# Editing a minibinder against a GNAT family protein

The target is a GNAT family protein from Actinomycetes.

Target sequence: MTSARGGGLATRAVRTVADHAFREGLFRLELGHRVNNPASCGVATRAGFLPEGIERQKLAYGADRFDVELHARLATDPVPDGDLLLPIR

Starting minibinder: QPKIIARIINKDGKEKIYHFFPSPSKNDEDFIQELLKESKGDSKYLILFFKAILILFKELLKILPSDKNIKKIELDFDIDGVDITLTLTQ

Backbone model:
Amino acid sequence: MTSARGGGLATRAVRTVADHAFREGLFRLELGHRVNNPASCGVATRAGFLPEGIERQKLAYGADRFDVELHARLATDPVPDGDLLLPIR
Amino acid sequence: QPKIIARIINKDGKEKIYHFFPSPSKNDEDFIQELLKESKGDSKYLILFFKAILILFKELLKILPSDKNIKKIELDFDIDGVDITLTLTQ
């Protein structure tokens, strides 16, 4: 199950994206997800993104609006423990 | 059905939006087999989805340094309960 807490493909993919972005010289990455989404929150946390607050009613789905939890990871932040995905060929 | 959307936002506020769909290739089989050995219960479809994210991200990294008018790139992906927007800013 890819949504297993901390061990899934999503976490490894986000870690790999972050690693590549920092190697290319980016400094700050942002990750947003709807509040009350523990799967997405877990991915952010395990990929080393720190919470920075709630963006009120930022996301719209049709007539509904949802709060978004913002996370960020900086090039100077500690590298999280865990595997990356295999090199892309 | 899972989706990947890349939104390239220029400094003038104009946007270009790209939709991406997982597509298997010959090189994908080796990648899939290695991850299946390490992942319990993951499907081939999910593996291809996340490979597509990685490929898209690598292509976007080629664009960022070469186009100084780009303000940011947003990657939206939504699969299996994970619904994330990842933002790359120069």

Every structure and binding effect described here is a computed prediction, not a measurement.

## Round 1: Positions 46 and 79

The binder is edited from leucine 46 to aspartate, in helix 2, and from isoleucine 79 to valine, in strand 3. The pair is predicted to boost binding and is carried forward. Residue 46 only grazes target Leu9 in either form, and residue 79 makes no lasting target contact, so their own contacts do not explain the gain.

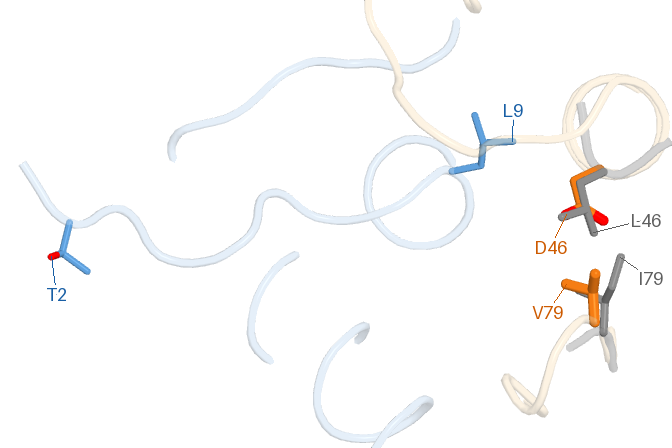
Leucine 46 to aspartate and isoleucine 79 to valine, with target Thr2 and Leu9; old side chains are gray, new ones orange and target residues blue. Each close-up shows one of several predicted models, with close polar atoms joined by dashes; a bond that most other predictions lack is treated as absent in the text.

## Round 2: Positions 31 and 84

Phenylalanine 31 to arginine, with isoleucine 84 to valine, has a negative predicted effect. In helix 1, the binder's Phe31 rests on target Leu86, whereas arginine finds no stable partner. In strand 4, the shorter valine keeps target Leu31 and Ser40 but no longer reaches Val43. Either loss of nonpolar contact could be responsible, and the round 1 design stays best.

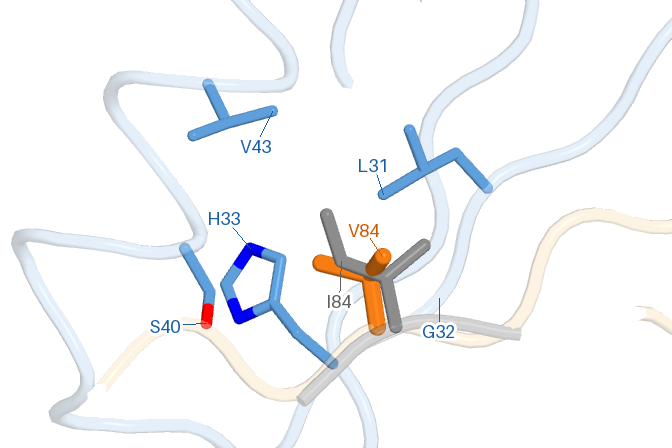
Isoleucine 84 to valine, with target Leu31, Ser40 and Val43.

## Round 3: Positions 35 and 54

The calculation disfavors leucine 35 to methionine combined with leucine 54 to glutamine, and neither is kept. Binder Leu54, in helix 2, bridges Ala13 and Thr16 of a target helix and Leu85 and Leu86 of the target's C-terminal loop. Glutamine hydrogen-bonds to the backbone of that Leu86 but lets go of the helix, plausibly a poor trade. Binder residue 35, in helix 1, switches from target Leu85 to Leu86.

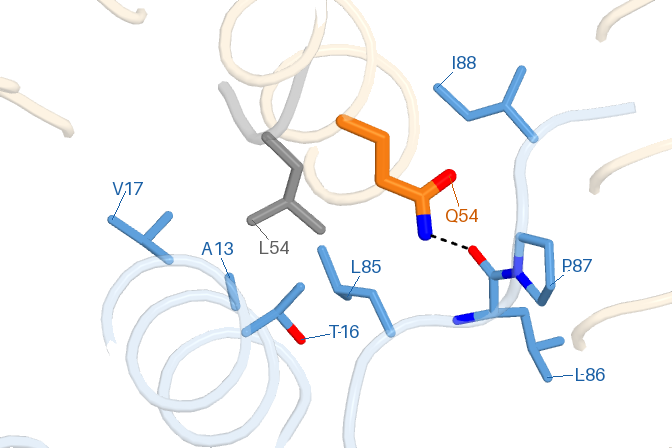
Leucine 54 to glutamine, with target Ala13, Thr16, Leu85, Leu86 and Ile88.

## Round 4: Positions 61 and 88

Leucine 61 to isoleucine and leucine 88 to phenylalanine are together predicted to diminish binding. In helix 2, binder residue 61 exchanges target His20 for Glu24. In strand 4, the new ring extends beyond target Leu26 to Val17 and Leu29, while the binder's Leu86 loses Val17. The ring may be displacing a neighbor more than filling empty space. Both leucines stay.

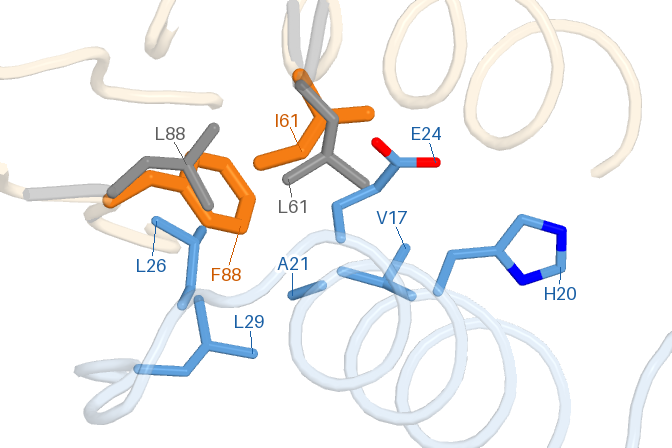
Leucine 61 to isoleucine and leucine 88 to phenylalanine, with target Val17, His20, Glu24, Leu26 and Leu29.

## Round 5: Positions 83 and 86

For aspartate 83 to proline with leucine 86 to glutamate, the predicted effect is strongly negative, and both are dropped. The binder can no longer be placed reliably on the target. In the best design so far, the backbone of Asp83 hydrogen-bonds to target Ser40, and binder Leu86 lies against target Val17, Leu29 and Leu31. Proline lacks a backbone NH and fits strands poorly, while glutamate would bring charge into a nonpolar site. Either could disrupt the docking of strand 4.

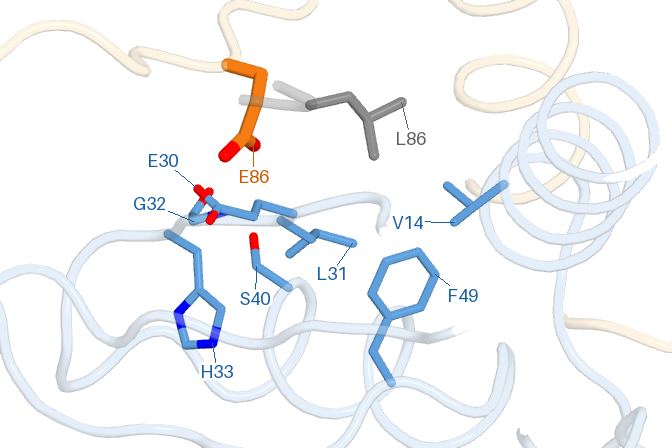
Leucine 86 to glutamate, overlaid on the earlier design's pose, with target Val14, Leu31 and Phe49.

## Round 6: Positions 35 and 57

Leucine 35 to aspartate, paired with phenylalanine 57 to valine, is disfavored by the calculation and set aside. The binder's Asp35 gains a salt bridge to target Arg12 and a hydrogen bond to the backbone of target Leu86. In helix 2, however, Phe57 covers target Val17, Ala21 and Leu29, and valine reaches only Val17. The new polar bonds may not repay the lost hydrophobic cover.

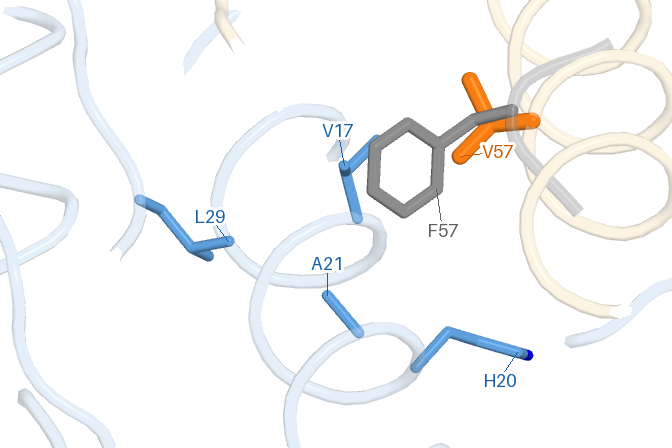
Phenylalanine 57 to valine, with target Val17, Ala21 and Leu29.

## Round 7: Positions 86 and 88

Leucine 86 to phenylalanine and leucine 88 to phenylalanine are predicted to diminish binding sharply, and neither is retained. The binder's Phe86 gives up target Leu29 but reaches Val14 and Phe49, and Phe88 spreads onto Val17 and Leu29, as in round 4. Nearby, binder Ile84 loses target Ser40. Two rings on the same face of strand 4 may be too bulky for it to sit properly, even though they touch more of the target.

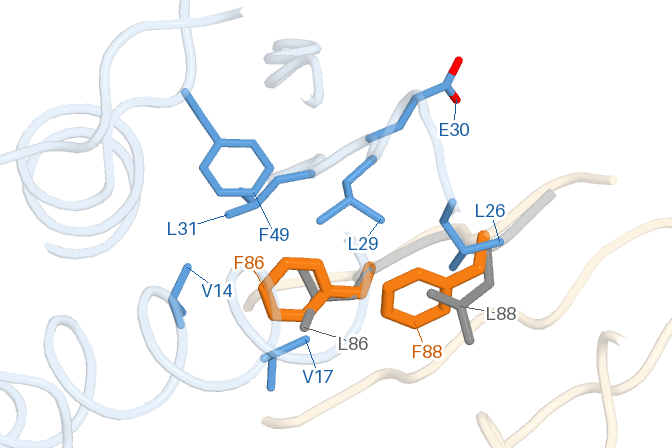
Leucine 86 to phenylalanine and leucine 88 to phenylalanine, with target Val14, Val17, Leu29 and Phe49.

## Round 8: Positions 54 and 85

The predicted effect of leucine 54 to valine with threonine 85 to glutamine is negative, so the best design so far stands. Valine appears too short for the bridging role, merely brushing target Leu85. The binder's Gln85 preserves the backbone hydrogen bond to target Gly32 and adds contact with Lys58. The binder as a whole shifts, with its Phe50 leaving target Ala13 and its Phe57 leaving Ala21.

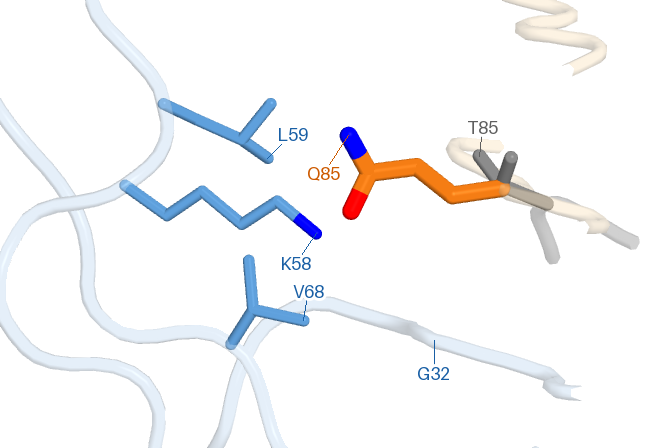
Threonine 85 to glutamine, with target Gly32 and Lys58.

## Round 9: Positions 54 and 77

Next come leucine 54 to glutamate and phenylalanine 77 to leucine, which the calculation disfavors. Binder residue 77, in strand 3, skims target Val14 before and after. Glu54 holds none of the contacts that leucine makes, making it the likelier cause: a carboxylate is costly to remove from water against a mostly nonpolar surface. The pair is discarded.

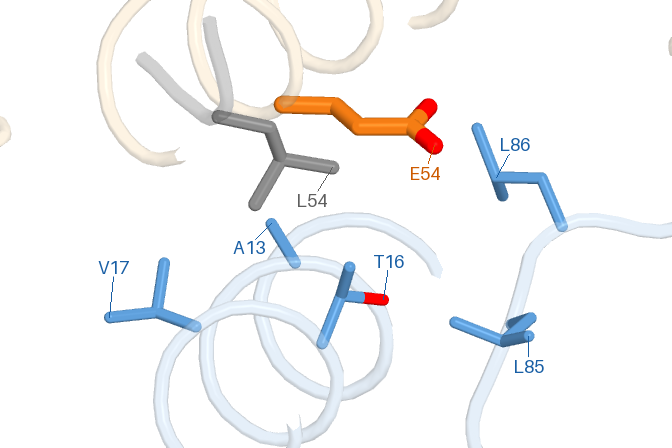
Leucine 54 to glutamate, with target Ala13, Thr16, Leu85 and Leu86.

## Round 10: Positions 50 and 54

Phenylalanine 50 to leucine, alongside leucine 54 to isoleucine, is predicted to diminish binding and is not kept. The binder's Phe50, in helix 2, spans target Leu9, Ala10 and Ala13, and leucine misses Ala10. Ile54 retains target Thr16 and Leu86 and adds Ile88, but loses Ala13 and Leu85. Alanines leave shallow hollows on a helix, which the new pair seems to fill less well.

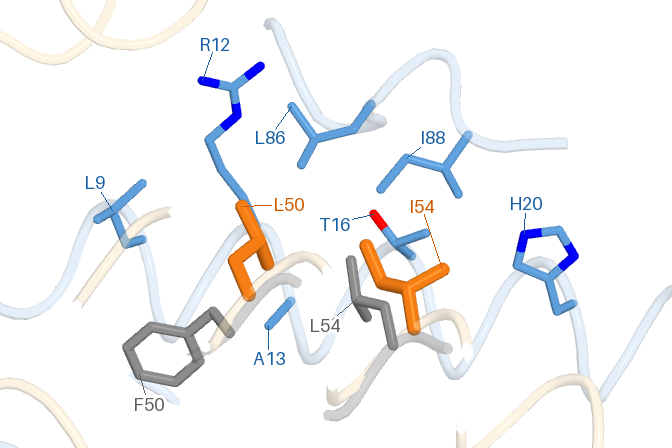
Leucine 54 to isoleucine and phenylalanine 50 to leucine, with target Leu9, Ala13, Thr16, Leu86 and Ile88.

## Round 11: Positions 84 and 86

Isoleucine 84 to serine with leucine 86 to methionine is strongly disfavored by the calculation. Small, polar serine abandons target Leu31, Ser40 and Val43, and methionine holds only Leu31. The binder moves, and its Leu54 comes away from target Ala13, Thr16 and Leu85. This suggests that the side chains of strand 4 also help position helix 2. The round 1 design remains best.

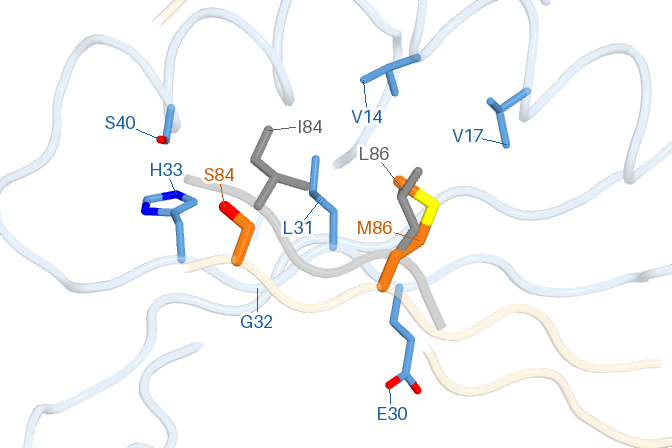
Leucine 86 to methionine and isoleucine 84 to serine, with target Val17, Leu31 and Ser40.

## Round 12: Positions 65 and 83

With proline 65 to leucine and aspartate 83 to glutamate, the predicted effect is positive, making this the best design so far. Leu65, in helix 2, leans on target Glu24, where proline has no persistent contact. Glu83 keeps the backbone hydrogen bond to target Ser40 and, being a methylene longer than aspartate, reaches Arg34 to form a salt bridge. Both add contact while preserving the main anchors, and their shares cannot be separated.

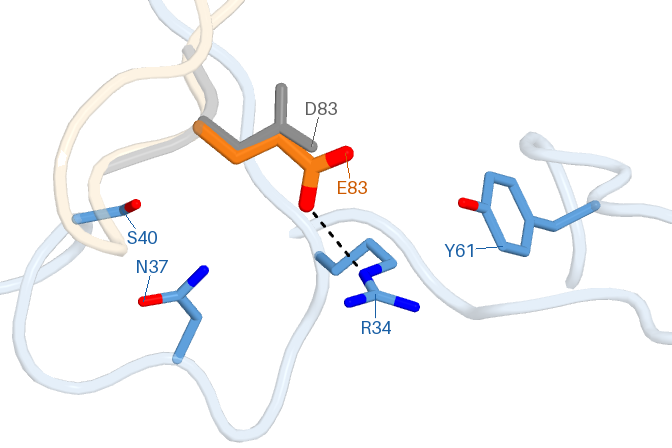
Aspartate 83 to glutamate, with target Arg34, Ser40 and Tyr61.

## Round 13: Positions 31 and 38

Phenylalanine 31 to histidine and glutamate 38 to lysine leave predicted binding about the same, and are not adopted. The binder's ring at 31 moves from target Leu86 and Pro87 to Ile88. Lys38, in helix 1, loses glutamate's salt bridge to target Arg12, but binder Asp42 forms one instead, which may cushion the charge reversal.

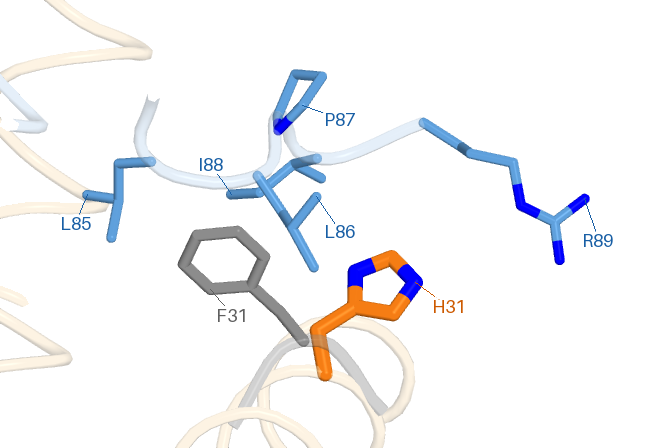
Phenylalanine 31 to histidine, with target Leu86, Pro87 and Ile88.

## Round 14: Positions 42 and 51

The calculation is essentially indifferent to aspartate 42 to valine with lysine 51 to leucine. In a binder loop, Asp42 sits against target Leu9, whereas valine only brushes Arg5 and Leu9. In helix 2, Lys51 has no lasting contact and leucine scarcely reaches target Ile88. The added hydrophobic groups probably bury too little to matter. The round 12 design stays.

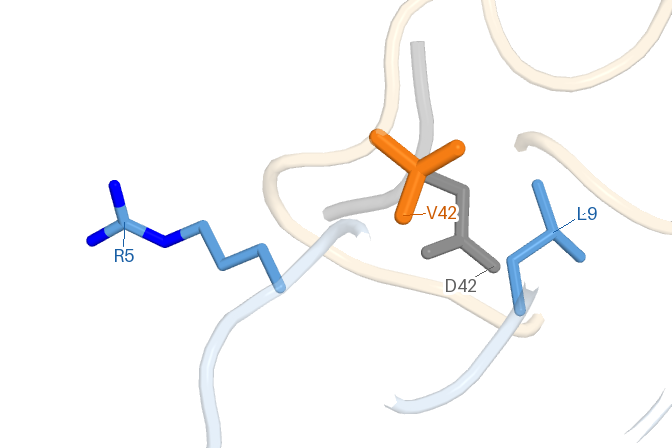
Aspartate 42 to valine, with target Arg5 and Leu9.

## Round 15: Positions 35 and 86

Leucine 35 to valine plus leucine 86 to isoleucine is predicted to boost binding, and both edits are carried forward. The binder's Val35 contacts target Leu86 and Pro87 in place of Leu85, and its Glu34 also meets Pro87. Binder Ile86 keeps target Leu29 but loses Leu31, and the salt bridge from binder Glu38 to target Arg12 disappears. The gain may reflect a better fit to the target's C-terminal loop, or the preference of β-branched isoleucine for strands.

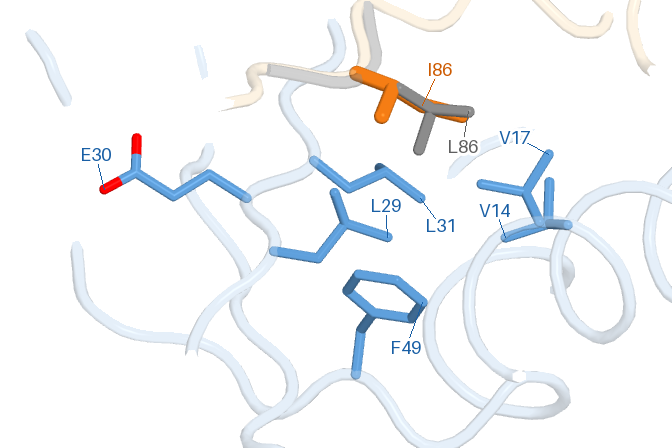
Leucine 86 to isoleucine, with target Val17, Leu29 and Leu31.

## Round 16: Positions 31 and 54

For phenylalanine 31 to tyrosine with leucine 54 to isoleucine, the predicted effect is roughly neutral, and neither is kept. Tyrosine hydrogen-bonds to the backbone of target Pro87, and binder Glu34 gains a salt bridge to target Arg89. Ile54 holds target Ala13, Thr16 and Leu86, swapping Ile88 for Val17. Unlike in round 10, it retains Ala13, so its fit seems to depend on the surrounding residues.

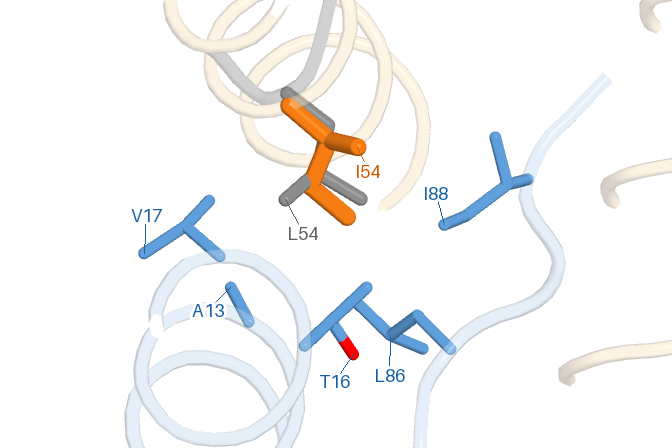
Leucine 54 to isoleucine, with target Ala13, Thr16, Val17, Leu86 and Ile88.

## The final design

The best design overall comes from round 15. It differs from the start at Val35, Asp46, Leu65, Val79, Glu83 and Ile86, is predicted to bind far better, and has a confidently modelled interface.

Final sequence: QPKIIARIINKDGKEKIYHFFPSPSKNDEDFIQEVLKESKGDSKYDILFFKAILILFKELLKILLSDKNIKKIELDFDVDGVEITITLTQ

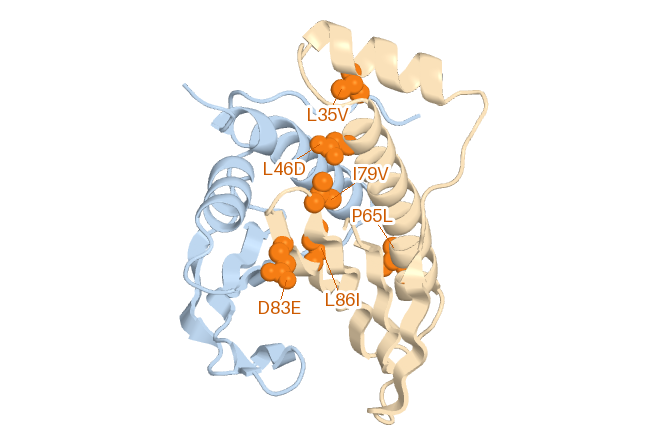
The final complex, with the target pale blue, the binder pale orange and side chains that differ from the start as orange spheres.

## What this target wants from a binder

The predictions favor a binder strand that pairs with the target's strand, through backbone hydrogen bonds from Thr85 to target Gly32 and from Thr87 to target Glu30. This strand does best with branched aliphatic side chains: Val82 on target Ala10 and Val43, Ile84 on Leu31, Ser40 and Val43, and Ile86 on Leu29. Glutamate at binder position 83 reaches target Arg34 and Tyr61.

Along the target helix, the favored binder residues are large and hydrophobic: Phe50 over Leu9, Ala10 and Ala13, Phe57 over Val17, His20 and Ala21, and Leu61 beside Ala21, Glu24 and Leu26. Position 54 suits leucine, or in some settings isoleucine, bridging this helix and the target's C-terminal loop. That loop is also met by the binder's Val35 and a ring at 31, while charges at 38, 42 and 51 appear more negotiable.

Since all edits come in pairs, the cautions for single positions are inferences. The predictions argue against shrinking binder residues 50, 54, 57 or 84, placing polar or charged groups at 54, 84 or 86, and putting proline at 83. They also disfavor designs with methionine at 86 or phenylalanine at 86 or 88. New hydrogen bonds and salt bridges do not appear to make up for lost hydrophobic fit.